# A nanobody against a Bacillota glutaredoxin

The target is a glutaredoxin from Bacillota, a member of a family of small thiol-disulfide redox proteins. The site spans the loop and helix start around its first cysteine, a second helix with the residues leading into it, and the methionine-bearing loop that follows.

Target sequence: MKDVVIYTSDGCQYCHAAKDYMDENNVKYTEKNISQDQEARKELMKKGHMGVPVTIIGDEEIVGFDQAKLKEALGL

Starting nanobody: QVQLVESGGGSVQAGGSLRLSCAASGRTVSDFDMAWFRQAPGKERENVAVILSDDGSTYYAESVKGRFTISRDNAKNTVYLQMNSLKPEDTAVYYCAADSDYRILHHGGEGVAYWGQGTQVTVSS

Folding the sequences together gives this model.
């Protein structure tokens, strides 16, 4: 399986939706919460993203909760 | 409660500059993370510039980096967006937004508590 990282923040509805989708499909992922982790916030901004969620699957970077793109990238 | 009022929008030729203002009332701008979002017709609202309340750090969308500058004047209780080297693709309604706990970093400004009415920026070629 490709490594999956998701950047999130506290109280983020689209972040919950993305994690729920991955949990329901038994996808393992590393969560980096920018509310609790300043370095994660800096990493996200350095990548050029201005918000969460951002889900990184191999070379794919998926902005927001885009279930169709998540399904395709995860091979589901 | 905070009320946000944008001004400074208008029409400008490509390569020109505009400065947007977001005047706040009710609460102090330094208590908030502040952002400028923009929305062009048929497109999602996008965050283009942020100034964080905790340390004053600023962040910019890649499409505007080096051209736009967000700043804060606490004495005037106002946040600015200086927009230089404007391009036709910068044409949009620009919104000032305020919240705490990094909510201005939710995609599209989802769940953000305070918004201005928006100010139109039109850049012609």
């Amino acid at each position: 399986m490709k490594d999956v990282v998701i950047y999130t923040s506290d109280g983020c509805q689209y972040c919950h939706a993305a994690k729920d989708y991955m949990d329901e499909n038994n996808v393992k992922y590393t969560e980096k919460n920018i509310s609790q982790d300043q370095e994660a916030r800096k990493e996200l901004m350095k990548k050029g993203h201005m918000g969460v969620p951002v889900t990184i699957i191999g070379d794919e970077e998926i902005v927001g909760f885009d279930q169709a793109k998540l399904k395709e990238a995860l091979g589901l | 409660q905070v009320q946000l009022v944008e001004s400074g929008g208008g029409s400008v030729q490509a390569g020109g500059s505009l400065r947007l203002s977001c005047a706040a009332s009710g609460r102090t701008v330094s208590d908030f993370d502040m952002a400028w979002f923009r929305q062009a017709p048929g497109k999602e609202r996008e965050n283009v510039a942020v100034i964080l309340s905790d340390d004053g750090s600023t962040y910019y969308a890649e499409s505007v980096k080096g051209r736009f500058t967000i700043s804060r004047d606490n004495a005037k209780n106002t946040v600015y967006l200086q927009m230089n080297s404007l391009k036709p693709e910068d044409t949009a309604v620009y919104y000032c937004a305020a919240d705490s706990d990094y909510r201005i970093l939710h995609h599209g400004g989802e769940g953000v508590a305070y918004w201005g009415q928006g100010t139109q920026v039109t850049v012609s070629s």

Residues are numbered sequentially along each chain, without an antibody numbering scheme. All structures and binding effects here are computed and would need confirming by experiment. Each candidate is made from the running best and compared with it, and mutations are always in the binder.

## The patch around target M45 and M50

The first candidate is L105→M in CDR3, where leucine rests on target I34 and M45 and forms a backbone hydrogen bond with V52. The change is predicted to diminish binding. Methionine keeps these contacts and adds target M50, so the contacts do not explain the loss.

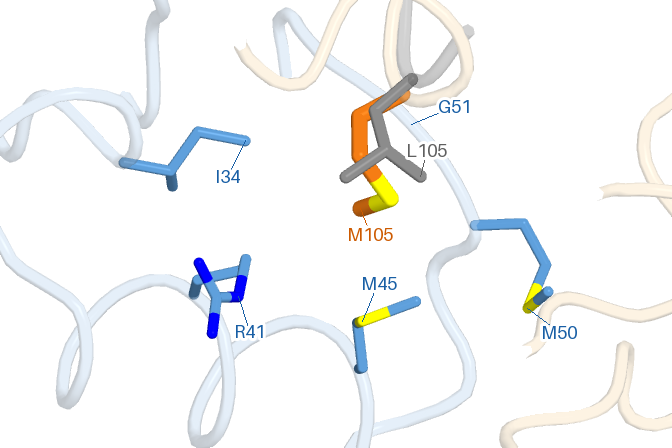
L105→M near target I34, M45 and M50, with the old side chain gray, the new one orange and target residues blue. In every panel, a dashed line is a polar contact in that particular model; the discussion ignores those that don't recur across predictions.

V50→M + L105→M pairs that mutation with one in CDR2, where valine touches target M50. This candidate is more likely to bind, by the model, and becomes the running best. Binder M50 reaches both target M45 and M50, while M105 adds R41 and G51; binder H106 loses its hydrogen bond to the target D10 backbone. Since L105→M alone was unfavorable, the gain appears to depend on the longer side chain at 50 bridging the target's methionines.

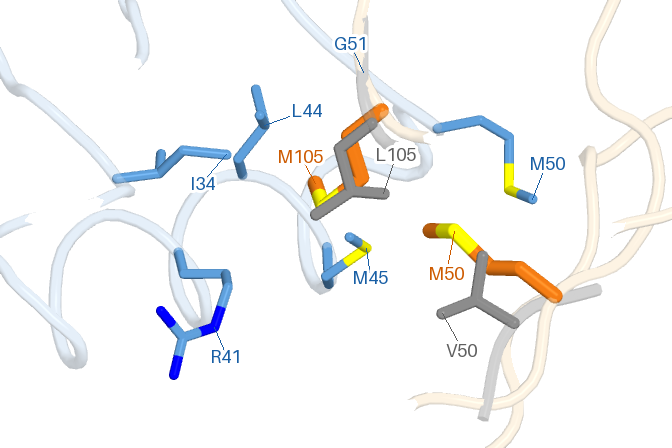
V50→M + L105→M with target I34, R41, M45, M50 and G51.

## CDR3 along target S9 to Y14

M105→F + H107→K + E110→A alters M105, along with the histidine that touches target Y14 and G64 and bonds to the V52 backbone, and the glutamate lying on Q13 and Y14. Binding is predicted to diminish sharply. F105 keeps methionine's contacts, but K107 retains only Y14 and A110 has no stable partner. Loosening around Y14 is a plausible cause, though no mutation is isolated.

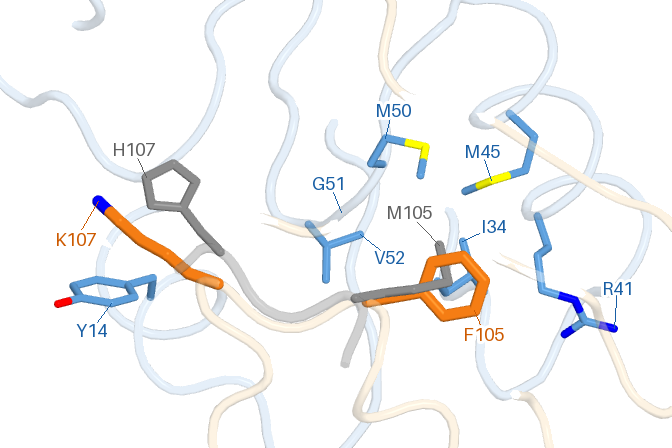
M105→F and H107→K with target Y14, I34, M45 and V52.

M105→L + H106→D restores the leucine and replaces a histidine that hydrogen-bonds to target S9 and leans on C12. By the model, this candidate is much less likely to bind. L105 matches methionine's contacts, and D106 holds S9 but loses C12. The missing ring, or a negative charge near target D10, may contribute.

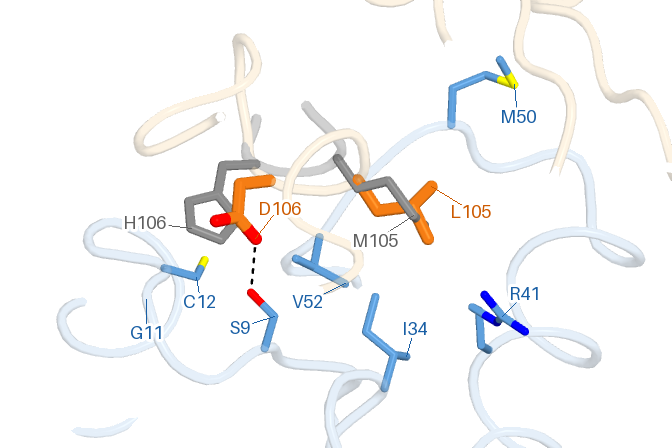
M105→L + H106→D with target S9, C12, I34 and R41.

D101→L + H106→L replaces the same histidine and an aspartate that grazes target S35. The pair is predicted to diminish binding greatly. L101 settles on target R41 and M45, and L106 keeps C12 without the S9 hydrogen bond. Binder D54 and Y102 also lose their polar links to R41, which the added nonpolar contact apparently cannot offset.

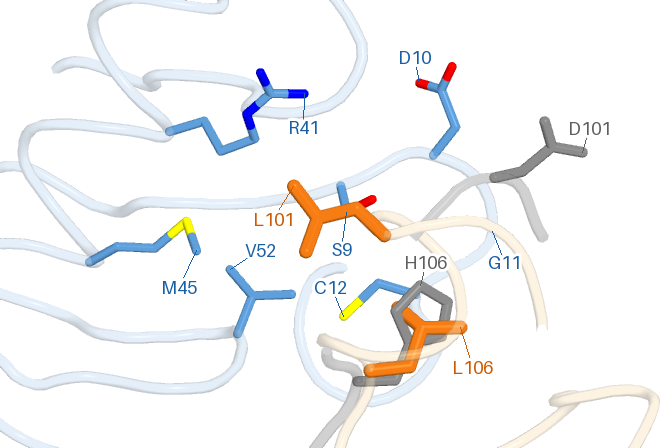
D101→L + H106→L with target S9, C12, R41 and M45.

Y102→F removes the hydroxyl from a ring that lies on target S35 and R41 and hydrogen-bonds to R41. This is predicted to boost binding, and the mutation is carried forward. Phenylalanine keeps the packing without the hydrogen bond, and binder H106 regains the target D10 backbone. The ring seems to be what matters, and dropping the hydroxyl may let CDR3 sit better.

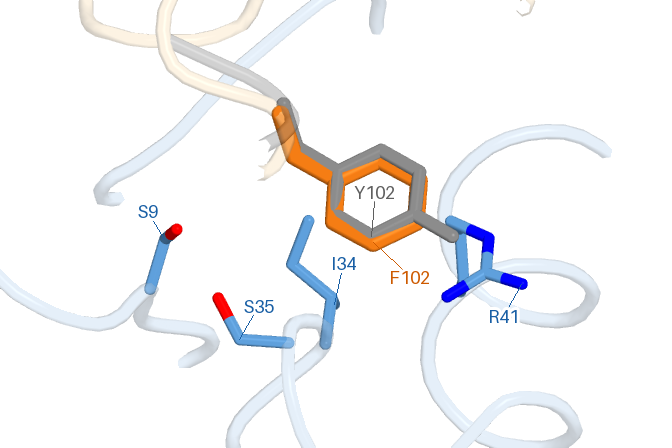
Y102→F with target S35 and R41.

## CDR2 and CDR3 across the site

M50→I + D54→Y changes the methionine spanning target M45 and M50, and an aspartate with only a glancing contact to R41. The result is less likely to bind, by the model. Y54 hydrogen-bonds to target Q38, but I50 misses M45, and binder Y59 leaves target M50. The shorter, branched side chain may cover this patch less well.

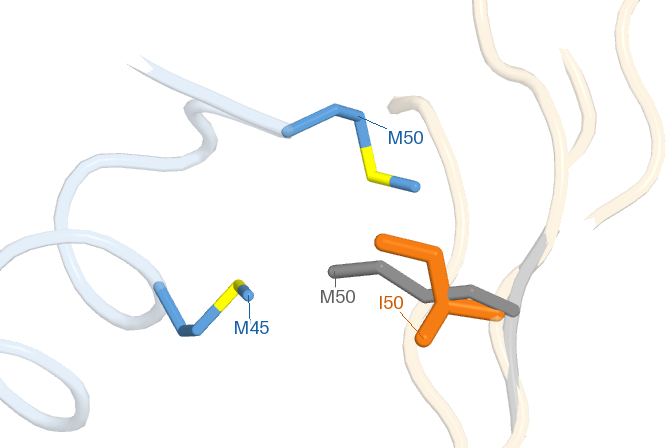
M50→I with target M45 and M50.

Y59→M + H107→S + E110→V replaces the tyrosine on target M45 and M50 and both CDR3 residues that contact Y14. Binding is predicted to diminish steeply. The model cannot place this binder reliably, so there are no new contacts to interpret.

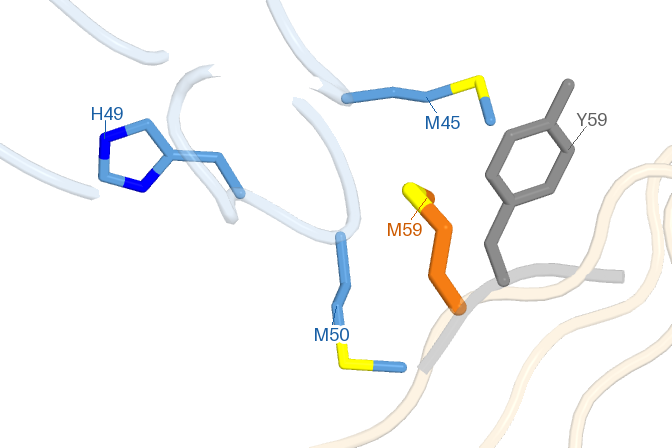
Y59→M with target M45, H49 and M50.

H107→R changes only the histidine that meets target Y14, G64 and the V52 backbone. The model makes this candidate far less likely to bind. Arginine keeps only Y14, and binder E110 loses its own contact there. A long, charged side chain probably fits poorly where the compact ring sat.

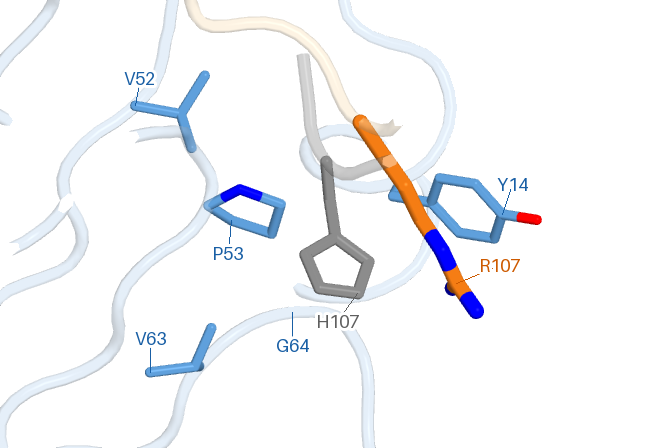
H107→R with target Y14, V52 and G64.

M50→Y + D101→S + M105→Q replaces both binder methionines that touch target M45, plus the aspartate now brushing S9 and S35. Together they are predicted to diminish binding severely. No dependable pose emerges; bulk and polarity on the nonpolar patch are only a possible explanation.

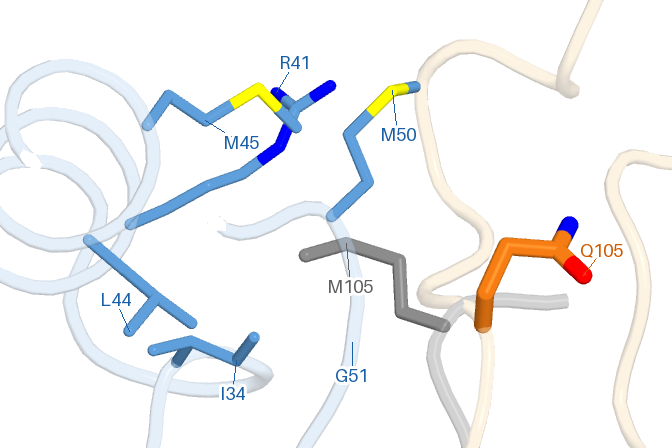
M105→Q with target I34, M45, M50 and G51.

L52→Y enlarges a CDR2 residue that scarcely reaches target R41. This candidate is much less likely to bind, by the model. Tyrosine does lie against R41, but binder Y59 loses target M50, H107 loses G64 and E110 loses Y14. Such scattered losses suggest that the ring shifts the whole binder.

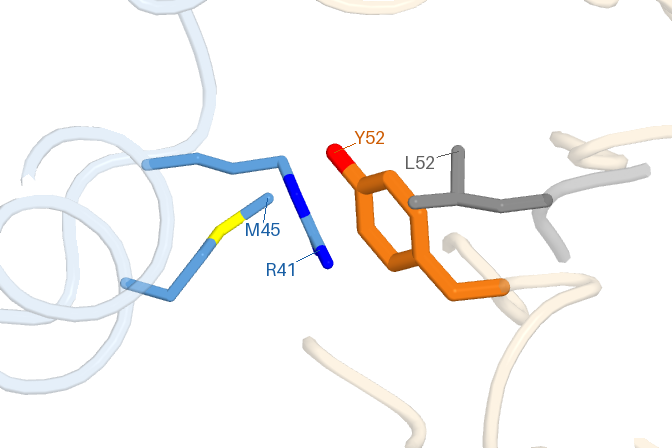
L52→Y with target R41 and M45.

## The target's Q38 to M45 helix and the Y14 edge

T28→S + D54→E + Y59→N changes a CDR1 residue with no stable target contact, the aspartate just short of target R41, and the tyrosine on target M45 and M50. The combination is predicted to boost binding and becomes the running best. S28 still has no steady partner. E54 forms a salt bridge with target R41 and a hydrogen bond to Q38, while N59 bonds to the backbone of M45 and H49 and rests on M45 and G48.

These polar links plausibly outweigh the losses in CDR3, where M105 leaves target M45, H106 releases D10 and H107 releases V52. No single mutation can take the credit.

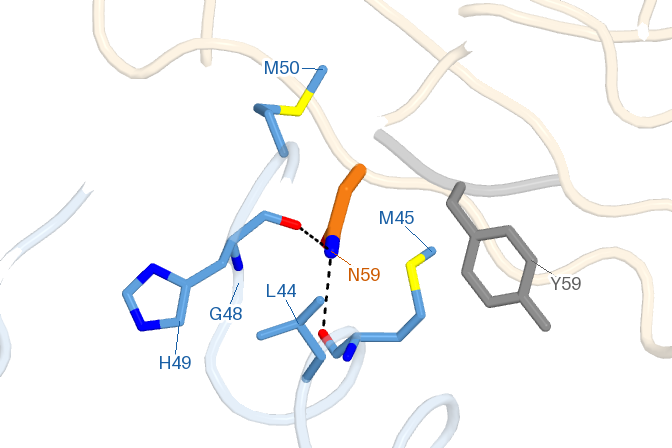
Y59→N with target M45, G48, H49 and M50.

H107→R returns in this new background, where the histidine contacts just target Y14. It is predicted to diminish binding greatly, and the model finds no reliable pose. Even with fewer contacts, histidine appears to suit this spot much better than arginine.

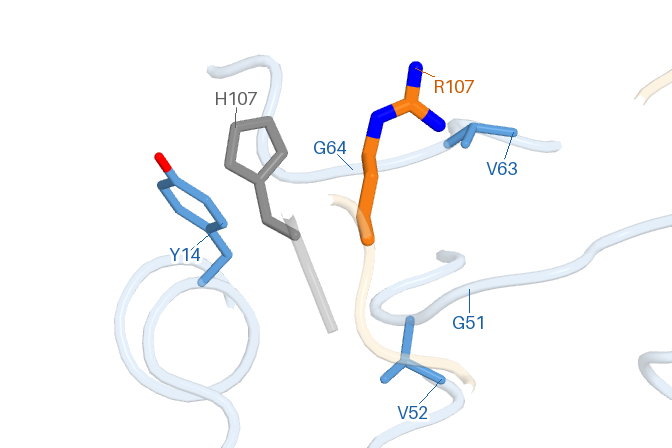
H107→R with target Y14, V52 and G64.

M50→V + H107→K replaces the methionine across target M45 and M50 and the histidine on Y14. By the model, the pair is less likely to bind. K107 keeps Y14, while V50 touches only target M50, so the lost reach to M45 may be responsible.

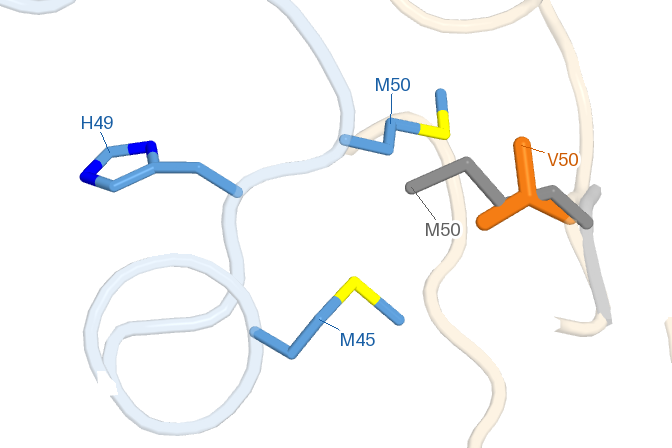
M50→V with target M45, H49 and M50.

T58→A trims a CDR2 residue that only skims target M45. Predicted binding is essentially unchanged, and the running best keeps its threonine. Alanine is just as marginal a contact, suggesting that this side chain contributes little.

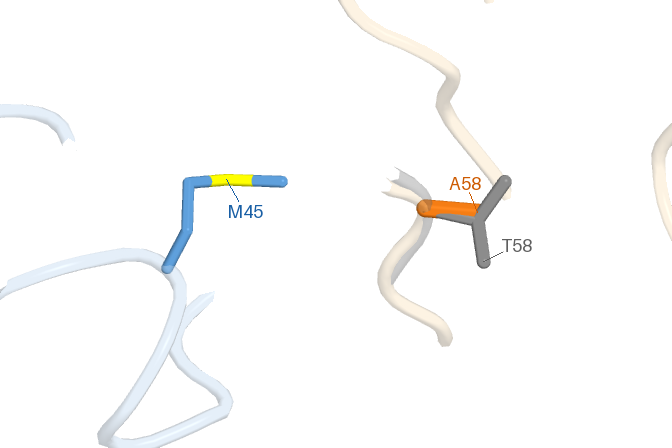
T58→A with target M45.

E54→D + H107→G shortens the glutamate bonded to target Q38 and R41 and removes the ring on Y14. Binding is predicted to diminish sharply. Aspartate hardly reaches either partner, and glycine makes no stable contact. Either loss could account for the drop.

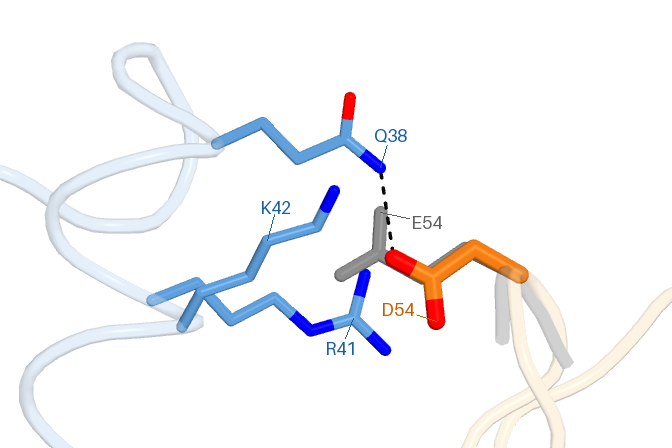
E54→D with target Q38 and R41.

M50→V alone tests the methionine lying across target M45 and M50. This candidate is far less likely to bind, by the model. Valine loses M45, although binder N59 and M105 gain contact with target M50. This supports the inference that position 50 needs reach. The contacts do not explain why the drop was milder when H107→K accompanied it.

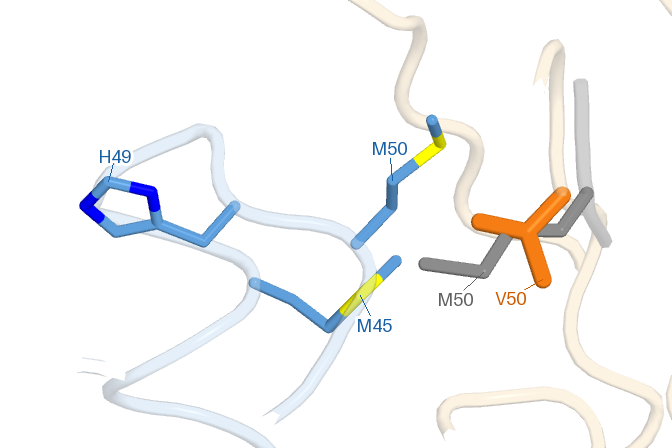
M50→V with target M45, H49 and M50.

## The whole interface

The best design overall carries T28→S + V50→M + D54→E + Y59→N + Y102→F + L105→M. It is much more likely to bind than the starting nanobody, by the model, and its interface is predicted with confidence.

Final nanobody: QVQLVESGGGSVQAGGSLRLSCAASGRSVSDFDMAWFRQAPGKERENVAMILSEDGSTNYAESVKGRFTISRDNAKNTVYLQMNSLKPEDTAVYYCAADSDFRIMHHGGEGVAYWGQGTQVTVSS

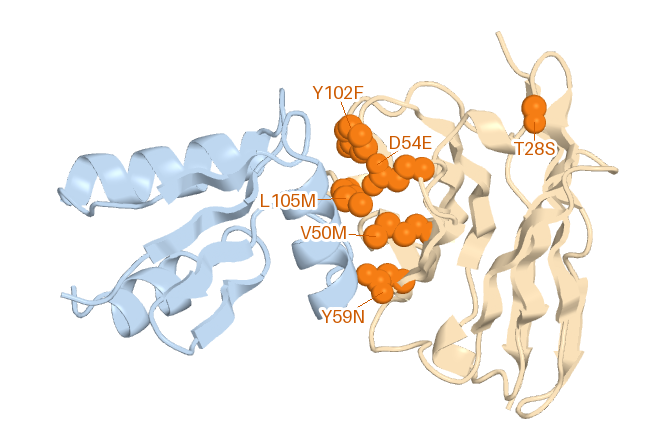
The final complex, with the target pale blue, the binder pale orange and side chains that differ from the start as orange spheres.

## What this target wants

In CDR2, the predictions favor a long, flexible, nonpolar side chain at binder position 50, with methionine covering target M45 and M50. They also favor glutamate at 54 reaching target Q38 and R41, and asparagine at 59 bonding to the target backbone, though these arrived together.

In CDR3, they favor phenylalanine at 102 against target S35 and R41, and histidines at 106 for S9 and C12 and at 107 for Y14. Position 105 packs on target I34 and bonds to the V52 backbone; methionine there is favored only alongside methionine at 50.

The predictions argue against valine at 50, tyrosine at 52 and arginine at 107. Every candidate that replaces either histidine is predicted to lose binding, although most carry other mutations too. An added contact is no guarantee of a predicted gain, especially when contacts elsewhere on the site give way.